Researcher: Which surface of the target does this minibinder cover? The target is a response regulatory domain-containing protein from an Anaerolineales bacterium, and the binder has 63 residues.

Target sequence: MKTPQALIVEDVSDLSIIFSKAVTAAGYEATCLADGQIAQTYLANHIPDLLVLDIHLPGLRGDMLLKQVQEDTRFSKTKIIIVTADTRRGDELREDADLVLQKPVSYLQLRDLSSRLTAVMDHLHTKPFHSECN

Starting binder: SEAAQALMIANGHIEIYEANGTAEDQDLRILKRAFKMYAETTTDKEMLAKVRVKYDEIIKASQ

In silico complex, binder last:
């Protein structure tokens, strides 16, 4: 049995710890990276089951990283949670991710959504996922 | 904002403590730092009072 893998990309270390503990409590093994360029290099060699991405990163922008993940079929089964403080940005990105969460994001919220996201994809294996939009 | 981020970090660790019943030393250090920052930067004194009650309970229990 294989522990599902989560990648957390968040530059604020104290917040990254909260996200890591949330996805770990949801059953994932977490890797945390604080830099978009380091995350890009990591993704060249690793395919996580879950990506938690703060869109506001220094260096390589989070939206650039998101685009790269979406354009690469290696990540077709990767679940994507976007975290953002920007309401307009979040609305623009809803079609680009499985979930978009507006800050403030609670530990409990992320834990519960991460757990459900894996379970929902297992259930939806027999039905098209895109029919749940709206 | 700096207050909103500090609140999110402090509440995150409060929730972790409430779920686990204990806190690691690292978690307590982060909680203390985040709560101090929130107390120094927030204008929402009602929310500060609510968070302080939970904060004080955790700090007391961890001594």
């Amino acid at each position: 049995m294989k522990t599902p893998q989560a990648l957390i990309v968040e530059d604020v270390s104290d917040l990254s710890i909260i996200f890591s503990k949330a996805v770990t409590a949801a059953g994932y093994e977490a890797t945390c990276l604080a830099d978009g360029q380091i995350a890009q290099t990591y993704l060249a060699n690793h395919i996580p089951d879950l990506l938690v991405l703060d869109i506001h990163l220094p260096g390589l922008r989070g939206d650039m990283l998101l685009k790269q993940v979406q354009e690469d079929t290696r990540f077709s089964k990767t679940k994507i949670i976007i975290v953002t403080a920007d309401t307009r940005r979040g609305d623009e990105l809803r079609e680009d991710a499985d979930l978009v969460l507006q800050k403030p994001v609670s530990y409990l919220q992320l834990r519960d959504l991460s757990s459900r996201l894996t379970a929902v994809m297992d259930h939806l294996h027999t039905k098209p996922f895109h029919s749940e939009c709206n | 904002s700096e207050a909103a981020q500090a609140l999110m970090i402090a509440n995150g660790h409060i929730e972790i403590y409430e779920a686990n019943g204990t806190a690691e030393d690292q978690d307590l250090r982060i909680l203390k730092r985040a709560f101090k920052m929130y107390a120094e930067t927030t204008t929402d004194k009602e929310m500060l009072a609510k968070v302080r009650v939970k904060y004080d309970e955790i700090i007391k229990a961890s001594q």

Modeller: It covers a mostly helical stretch of the target from Val12 to Ala22, plus a neighbouring segment, Lys103 to Arg111, where a loop leads into another helix. Every structure and outcome here is computed, with effects judged by a prediction model's score for the interface and nothing measured in a lab. The best design so far serves as the parent sequence for each mutant.

Researcher: What does G12A do?

Modeller: Binder Gly12, in the first helix, only grazes target Ile18 and Tyr107. The mutant scores below the parent sequence and is dropped. Alanine rests against target Ile18, a contact that doesn't explain the loss.

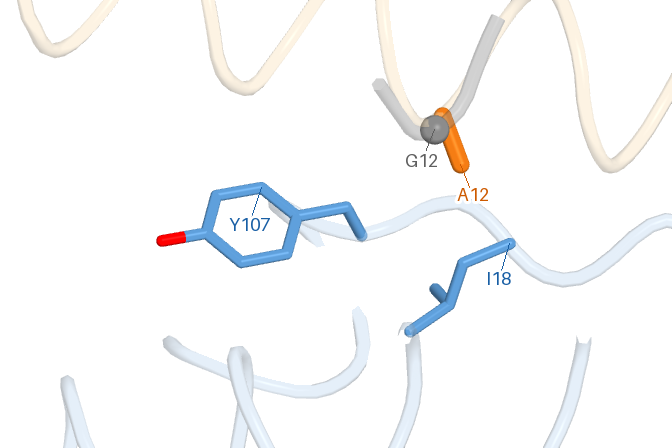
G12A beside target Ile18 and Tyr107, with the old side chain gray, the new one orange and target residues blue. The close-ups each come from a single predicted structure, whose polar contacts are dashed; the description keeps to bonds found in a majority of the models.

Researcher: And I30H, in the second helix?

Modeller: Binder Ile30 lies against target Asp14 and Ile17. Predicted affinity is about unchanged, so isoleucine stays. Histidine only brushes those residues, which suggests that isoleucine's particular fit is not essential.

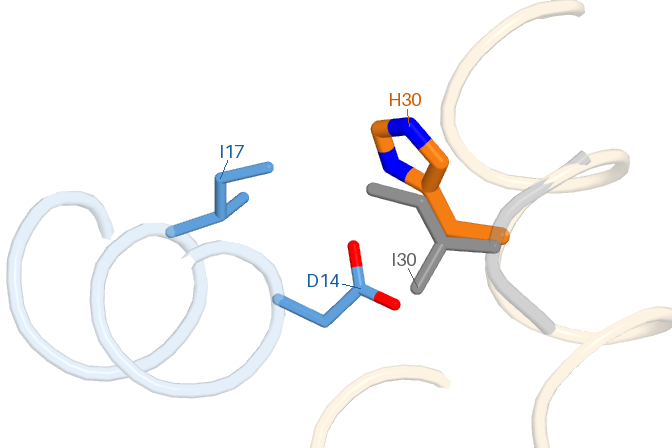
I30H with target Asp14 and Ile17.

Researcher: What happens with E15I?

Modeller: Binder Glu15 sits against target Tyr107 and Leu108 and hydrogen-bonds to their backbone. Predicted binding is far weaker, and the model cannot place the mutant with confidence. A carboxylate suits the exposed backbone NH groups at the start of a helix, so isoleucine probably removes an anchor. Glutamate stays.

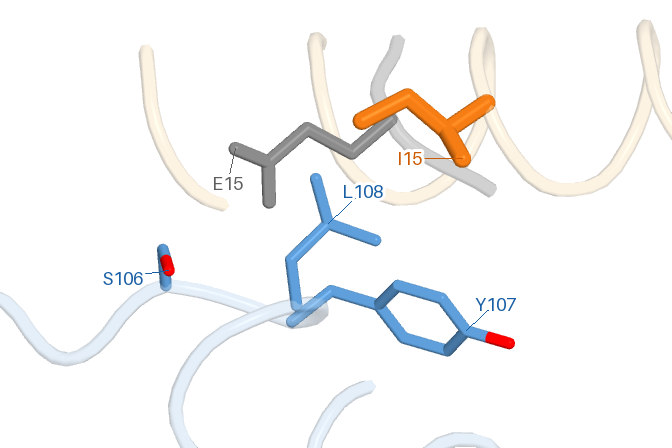
E15I near target Ser106, Tyr107 and Leu108.

Researcher: How about M8I?

Modeller: Binder Met8 reaches target Leu15, Lys103, Pro104 and Val105. This mutant is inferior by the score and is set aside. Isoleucine retains only the Pro104 contact, probably because a shorter, branched side chain cannot span the patch as flexible methionine does.

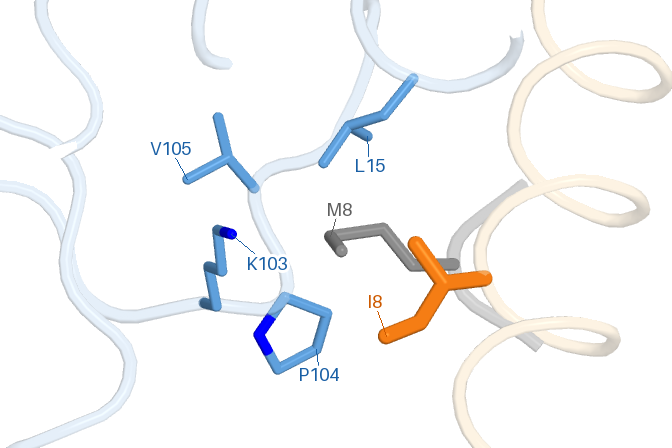
M8I among target Leu15, Lys103, Pro104 and Val105.

Researcher: What does I30L give?

Modeller: It again replaces the isoleucine touching target Asp14 and Ile17. Predicted affinity rises, and I30L enters the parent sequence. Leucine contacts only Ile17, so added contacts don't account for the gain. Its shape may fit better, and leucine generally favors a helix more than isoleucine does.

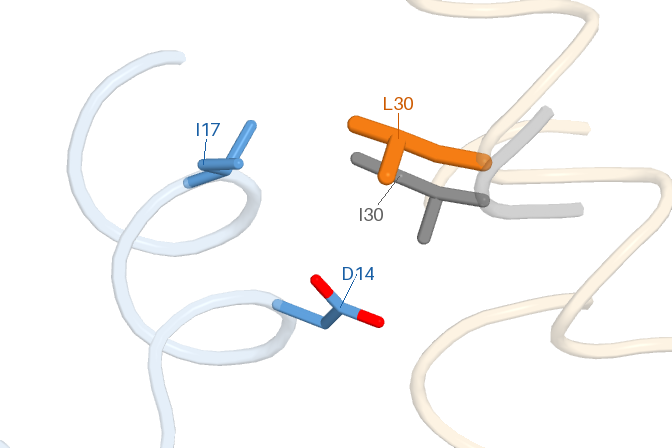
I30L beside target Asp14 and Ile17.

Researcher: What about Q5E+H13L?

Modeller: Binder Gln5 touches target Val12, and binder His13 touches target Ile18. The pair scores far below the parent sequence and is not kept. Both new side chains retain those partners, so the contacts offer no explanation, and neither mutation can be blamed alone.

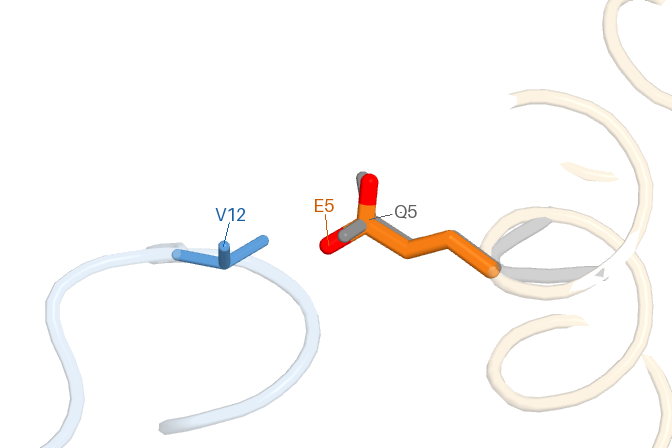
The Q5E mutation with target Val12.

Researcher: And G12F?

Modeller: Binder Gly12 has only glancing contact with target Ile18 and Tyr107. Predicted affinity falls steeply, so the parent sequence stands. Yet phenylalanine reaches target Ile18, Phe19, Ala22, Val105, Ser106 and Tyr107. Elsewhere, binder Gln5 shifts from target Val12 to Leu15, binder Ile9 gains target Ile18, and binder Glu15 loses its packing against target Leu108. Fitting the ring may unsettle its neighbours in this sequence.

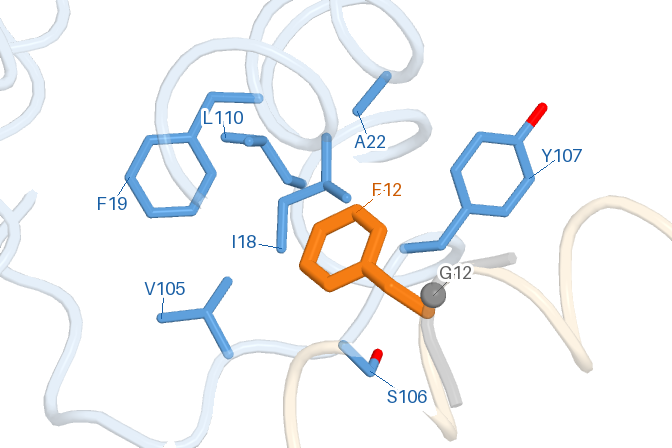
G12F among target Ile18, Phe19, Ala22, Val105, Ser106, Tyr107 and Leu110.

Researcher: What comes of Q5R+L30I?

Modeller: Binder Gln5 rests on target Val12, and binder Leu30 on target Ile17. Predicted binding is much weaker, and both mutations are discarded. Arginine still meets target Val12, while isoleucine touches target Asp14 and Ile17 as it does in the starting design. Undoing I30L probably accounts for some of the loss, but arginine's share is not isolated.

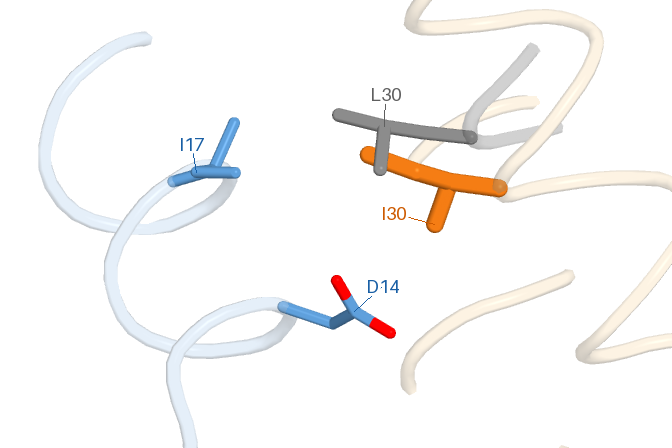
The L30I mutation with target Asp14 and Ile17.

Researcher: How does G12F+I16M fare?

Modeller: Binder Gly12 skims target Ile18 and Tyr107, and binder Ile16, a helical turn away, lies against target Lys21 and Tyr107. The mutant is more likely to bind, by the model, and both mutations are carried forward. The ring makes the same contacts as with G12F alone, and methionine keeps isoleucine's partners. Binder Gln5 and Ile9 again gain target Leu15 and Ile18, respectively, and binder Glu24 gains a salt bridge to target Lys21. This time binder Glu15 holds its packing. Since G12F alone scores poorly, methionine's flexibility may help accommodate the ring in this particular sequence.

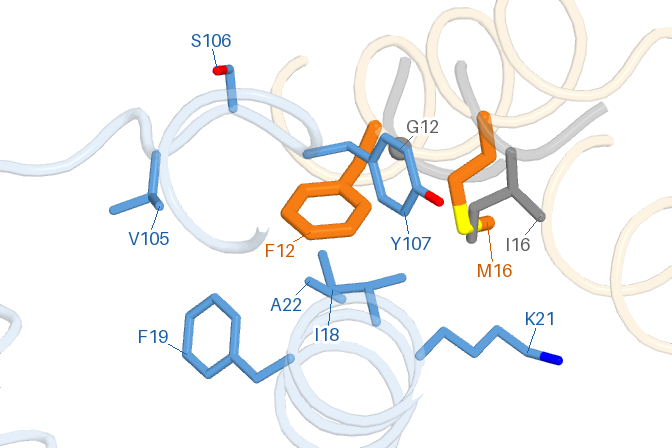
G12F+I16M among target Ile18, Phe19, Lys21, Ala22, Val105, Ser106 and Tyr107.

Researcher: What is the effect of M8Q+E24D?

Modeller: Binder Met8 spans target Leu15, Lys103, Pro104 and Val105, while binder Glu24, in a loop, pairs with the charge of target Lys21. The mutant is far inferior by the score and is dropped. Aspartate preserves the salt bridge. Glutamine touches target Leu15 and Pro104 and hydrogen-bonds to the backbone of Val105, but no longer packs against Lys103 or Val105. A polar amide may suit this largely nonpolar patch poorly, though the shorter aspartate could also contribute.

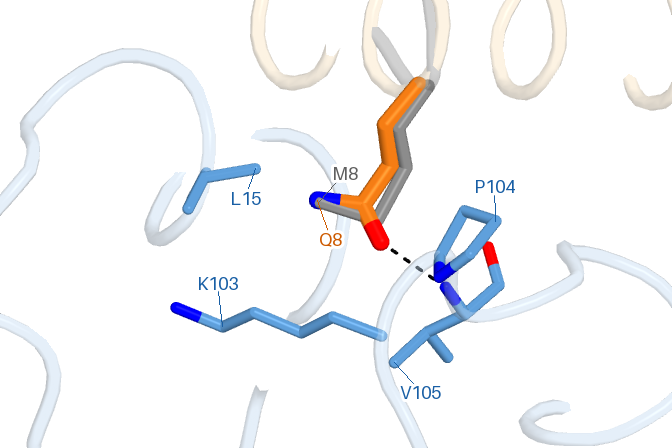
The M8Q mutation among target Leu15, Lys103, Pro104 and Val105.

Researcher: And H13L on its own?

Modeller: Binder His13 leans on target Ile18. The mutant scores above the parent sequence and replaces it. Leucine keeps that partner, and its hydrocarbon side chain plausibly matches isoleucine better than a polar ring does. Elsewhere, binder Glu15 gains a hydrogen bond to target Ser106, and target Asp14 now touches binder Leu30 instead of binder Ile9. The loss with Q5E+H13L may therefore reflect the accompanying mutation or the earlier sequence context.

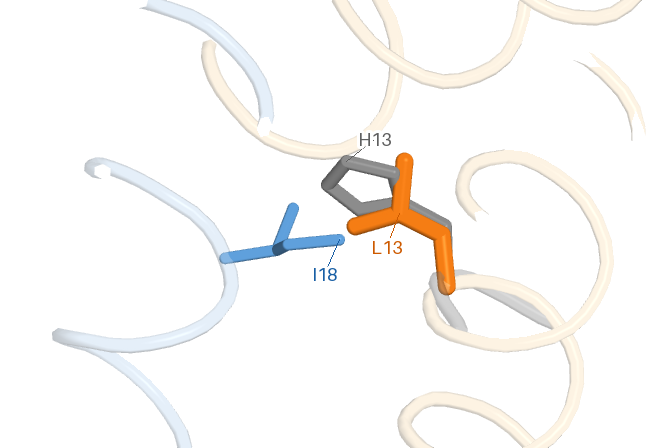
H13L beside target Ile18.

Researcher: What does M16I do at this point?

Modeller: Binder Met16 lies along target Lys21 and Tyr107. The mutant scores about level with the parent sequence, so methionine remains. Isoleucine touches the same residues, although binder Glu15 loses its hydrogen bond to target Ser106. With binder Leu13 present, the ring at position 12 apparently does not need methionine nearby.

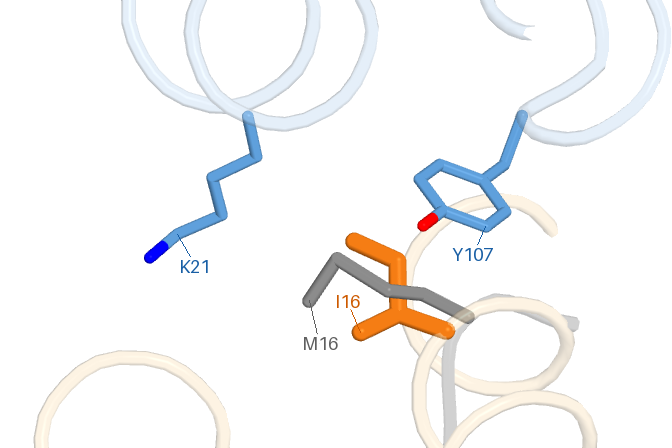
M16I with target Lys21 and Tyr107.

Researcher: How about L30K?

Modeller: Binder Leu30 now contacts target Asp14 and Ile17. The mutant is far less likely to bind, by the model, and leucine stays. Lysine keeps both contacts and adds a salt bridge to target Asp14, but binder Gln26 loses a hydrogen bond to target Lys21. The new pairing may not repay the cost of partly burying a charge beside target Ile17, and repulsion from target Lys21 is also possible.

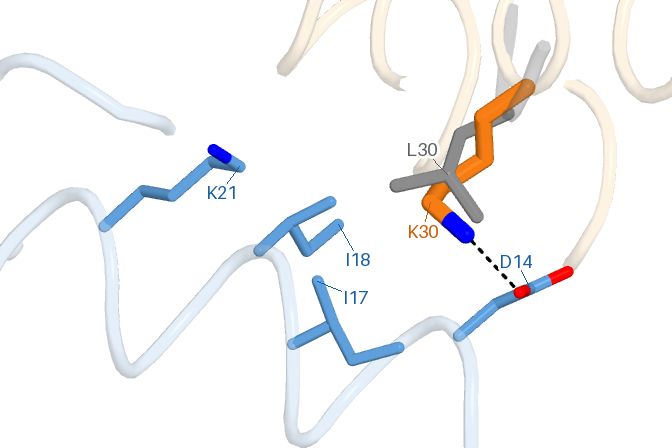
L30K near target Asp14, Ile17, Ile18 and Lys21.

Researcher: What happens with Q26E?

Modeller: Binder Gln26, in the second helix, hydrogen-bonds to target Lys21. Predicted binding is much the same, and the mutation is not adopted. Glutamate forms a salt bridge with that lysine while binder Glu24 loses its own, so one pairing seems simply to replace another.

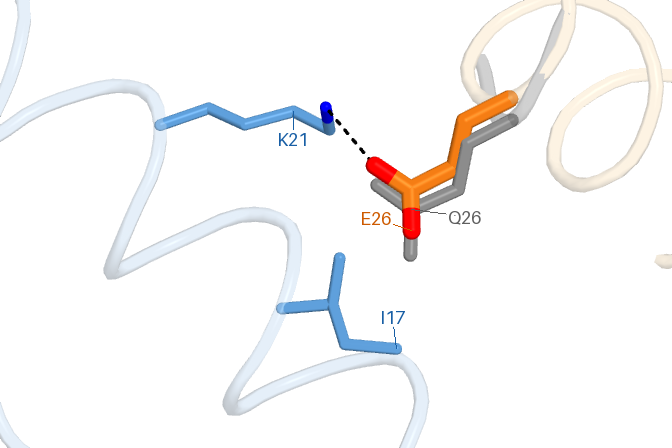
Q26E with target Ile17 and Lys21.

Researcher: And F12Y+E15D?

Modeller: Binder Phe12 nestles among target Ile18, Phe19, Ala22, Val105, Ser106 and Tyr107. Binder Glu15 rests against target Tyr107 and Leu108, hydrogen-bonding to their backbone and to Ser106. Predicted affinity falls sharply, and neither mutation is kept. The modelled complex is too uncertain to show new contacts. Aspartate may be too short to reach the backbone, or tyrosine's hydroxyl may fit the mostly nonpolar pocket poorly; this mutant cannot separate the two.

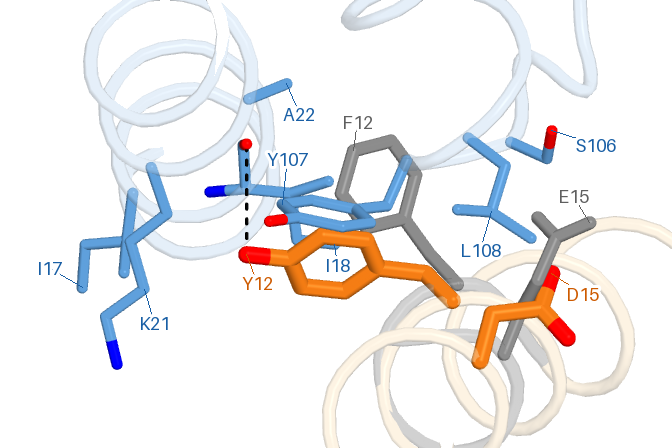
F12Y+E15D near target Ile17, Ile18, Lys21, Ala22, Ser106, Tyr107 and Leu108.

Researcher: What does Q5E give by itself?

Modeller: Binder Gln5 now only brushes target Val12 and Leu15. Predicted affinity holds roughly steady, so glutamine stays. Glutamate settles more closely against both, with no evident benefit. Neither half of Q5E+H13L lowers the score when added singly to these later sequences, which suggests that the earlier loss depends on context.

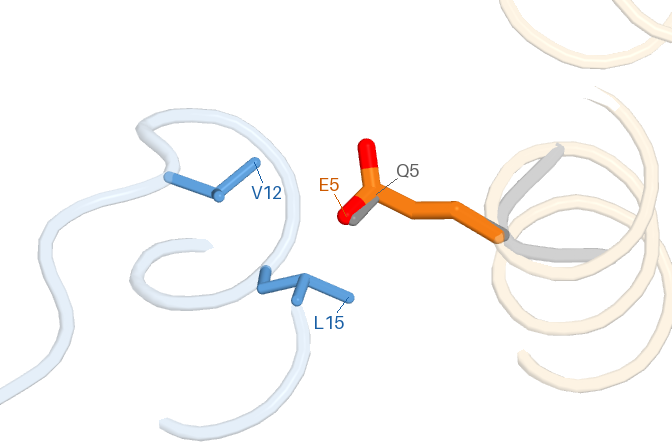
Q5E beside target Val12 and Leu15.

Researcher: How does E15F+N20M fare?

Modeller: Binder Glu15 hydrogen-bonds to target Ser106 and the backbone of Tyr107 and Leu108, while binder Asn20 just grazes target Tyr107. The mutant scores far below the parent sequence and is set aside. No reliable binding arrangement emerges. Phenylalanine cannot make glutamate's hydrogen bonds, a likely cause given E15I, though an effect of N20M cannot be excluded.

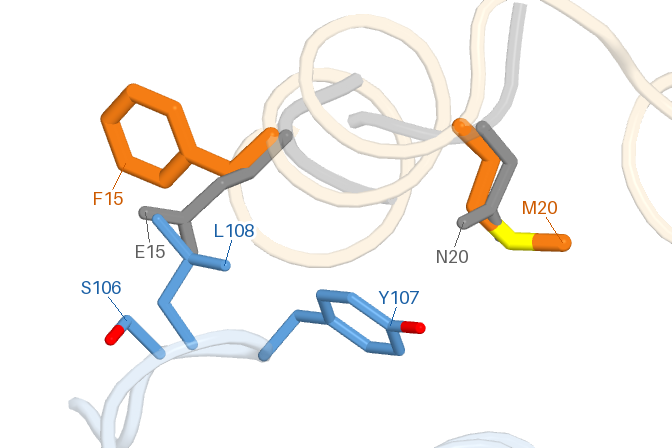
E15F+N20M near target Ser106, Tyr107 and Leu108.

Researcher: Which design is best overall?

Modeller: The one carrying G12F+H13L+I16M+I30L. It scores far above the starting design, and its interface is predicted with confidence.

Final binder: SEAAQALMIANFLIEMYEANGTAEDQDLRLLKRAFKMYAETTTDKEMLAKVRVKYDEIIKASQ

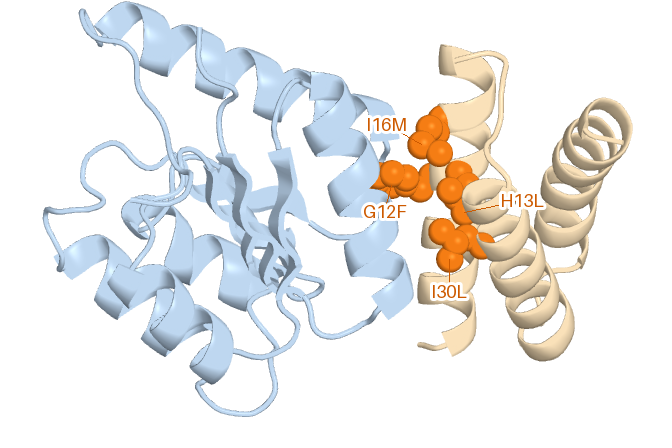
The whole final complex, with the target pale blue, the binder pale orange and the side chains that differ from the start as orange spheres.

Researcher: So what does this target want from a binder?

Modeller: The predictions favor glutamate at binder position 15, hydrogen-bonded where the target helix begins at Tyr107 and Leu108. Every mutant that replaces it loses a dependable modelled complex. Nearby, they favor a nonpolar face on the binder's first helix: a long, flexible Met8 reaching target Leu15 and Pro104, Ile9 and Leu13 against target Ile18, and Phe12 between the target's helix and loop. That ring appears to pay off only with suitable neighbours. Once binder Leu13 is present, position 16 accepts methionine or isoleucine.

On the second helix, the predictions favor binder Leu30 against target Ile17. Polar contacts complete the modelled interface: binder Glu24, Gln26 and Asp27 surround target Lys21, and binder Arg33 pairs with target Asp14. Extra acids at binder positions 5 and 26 bring no predicted gain. The predictions argue against replacing binder Glu15, shortening Met8 to isoleucine, putting lysine at position 30, or enlarging position 12 without regard to the side chains around it.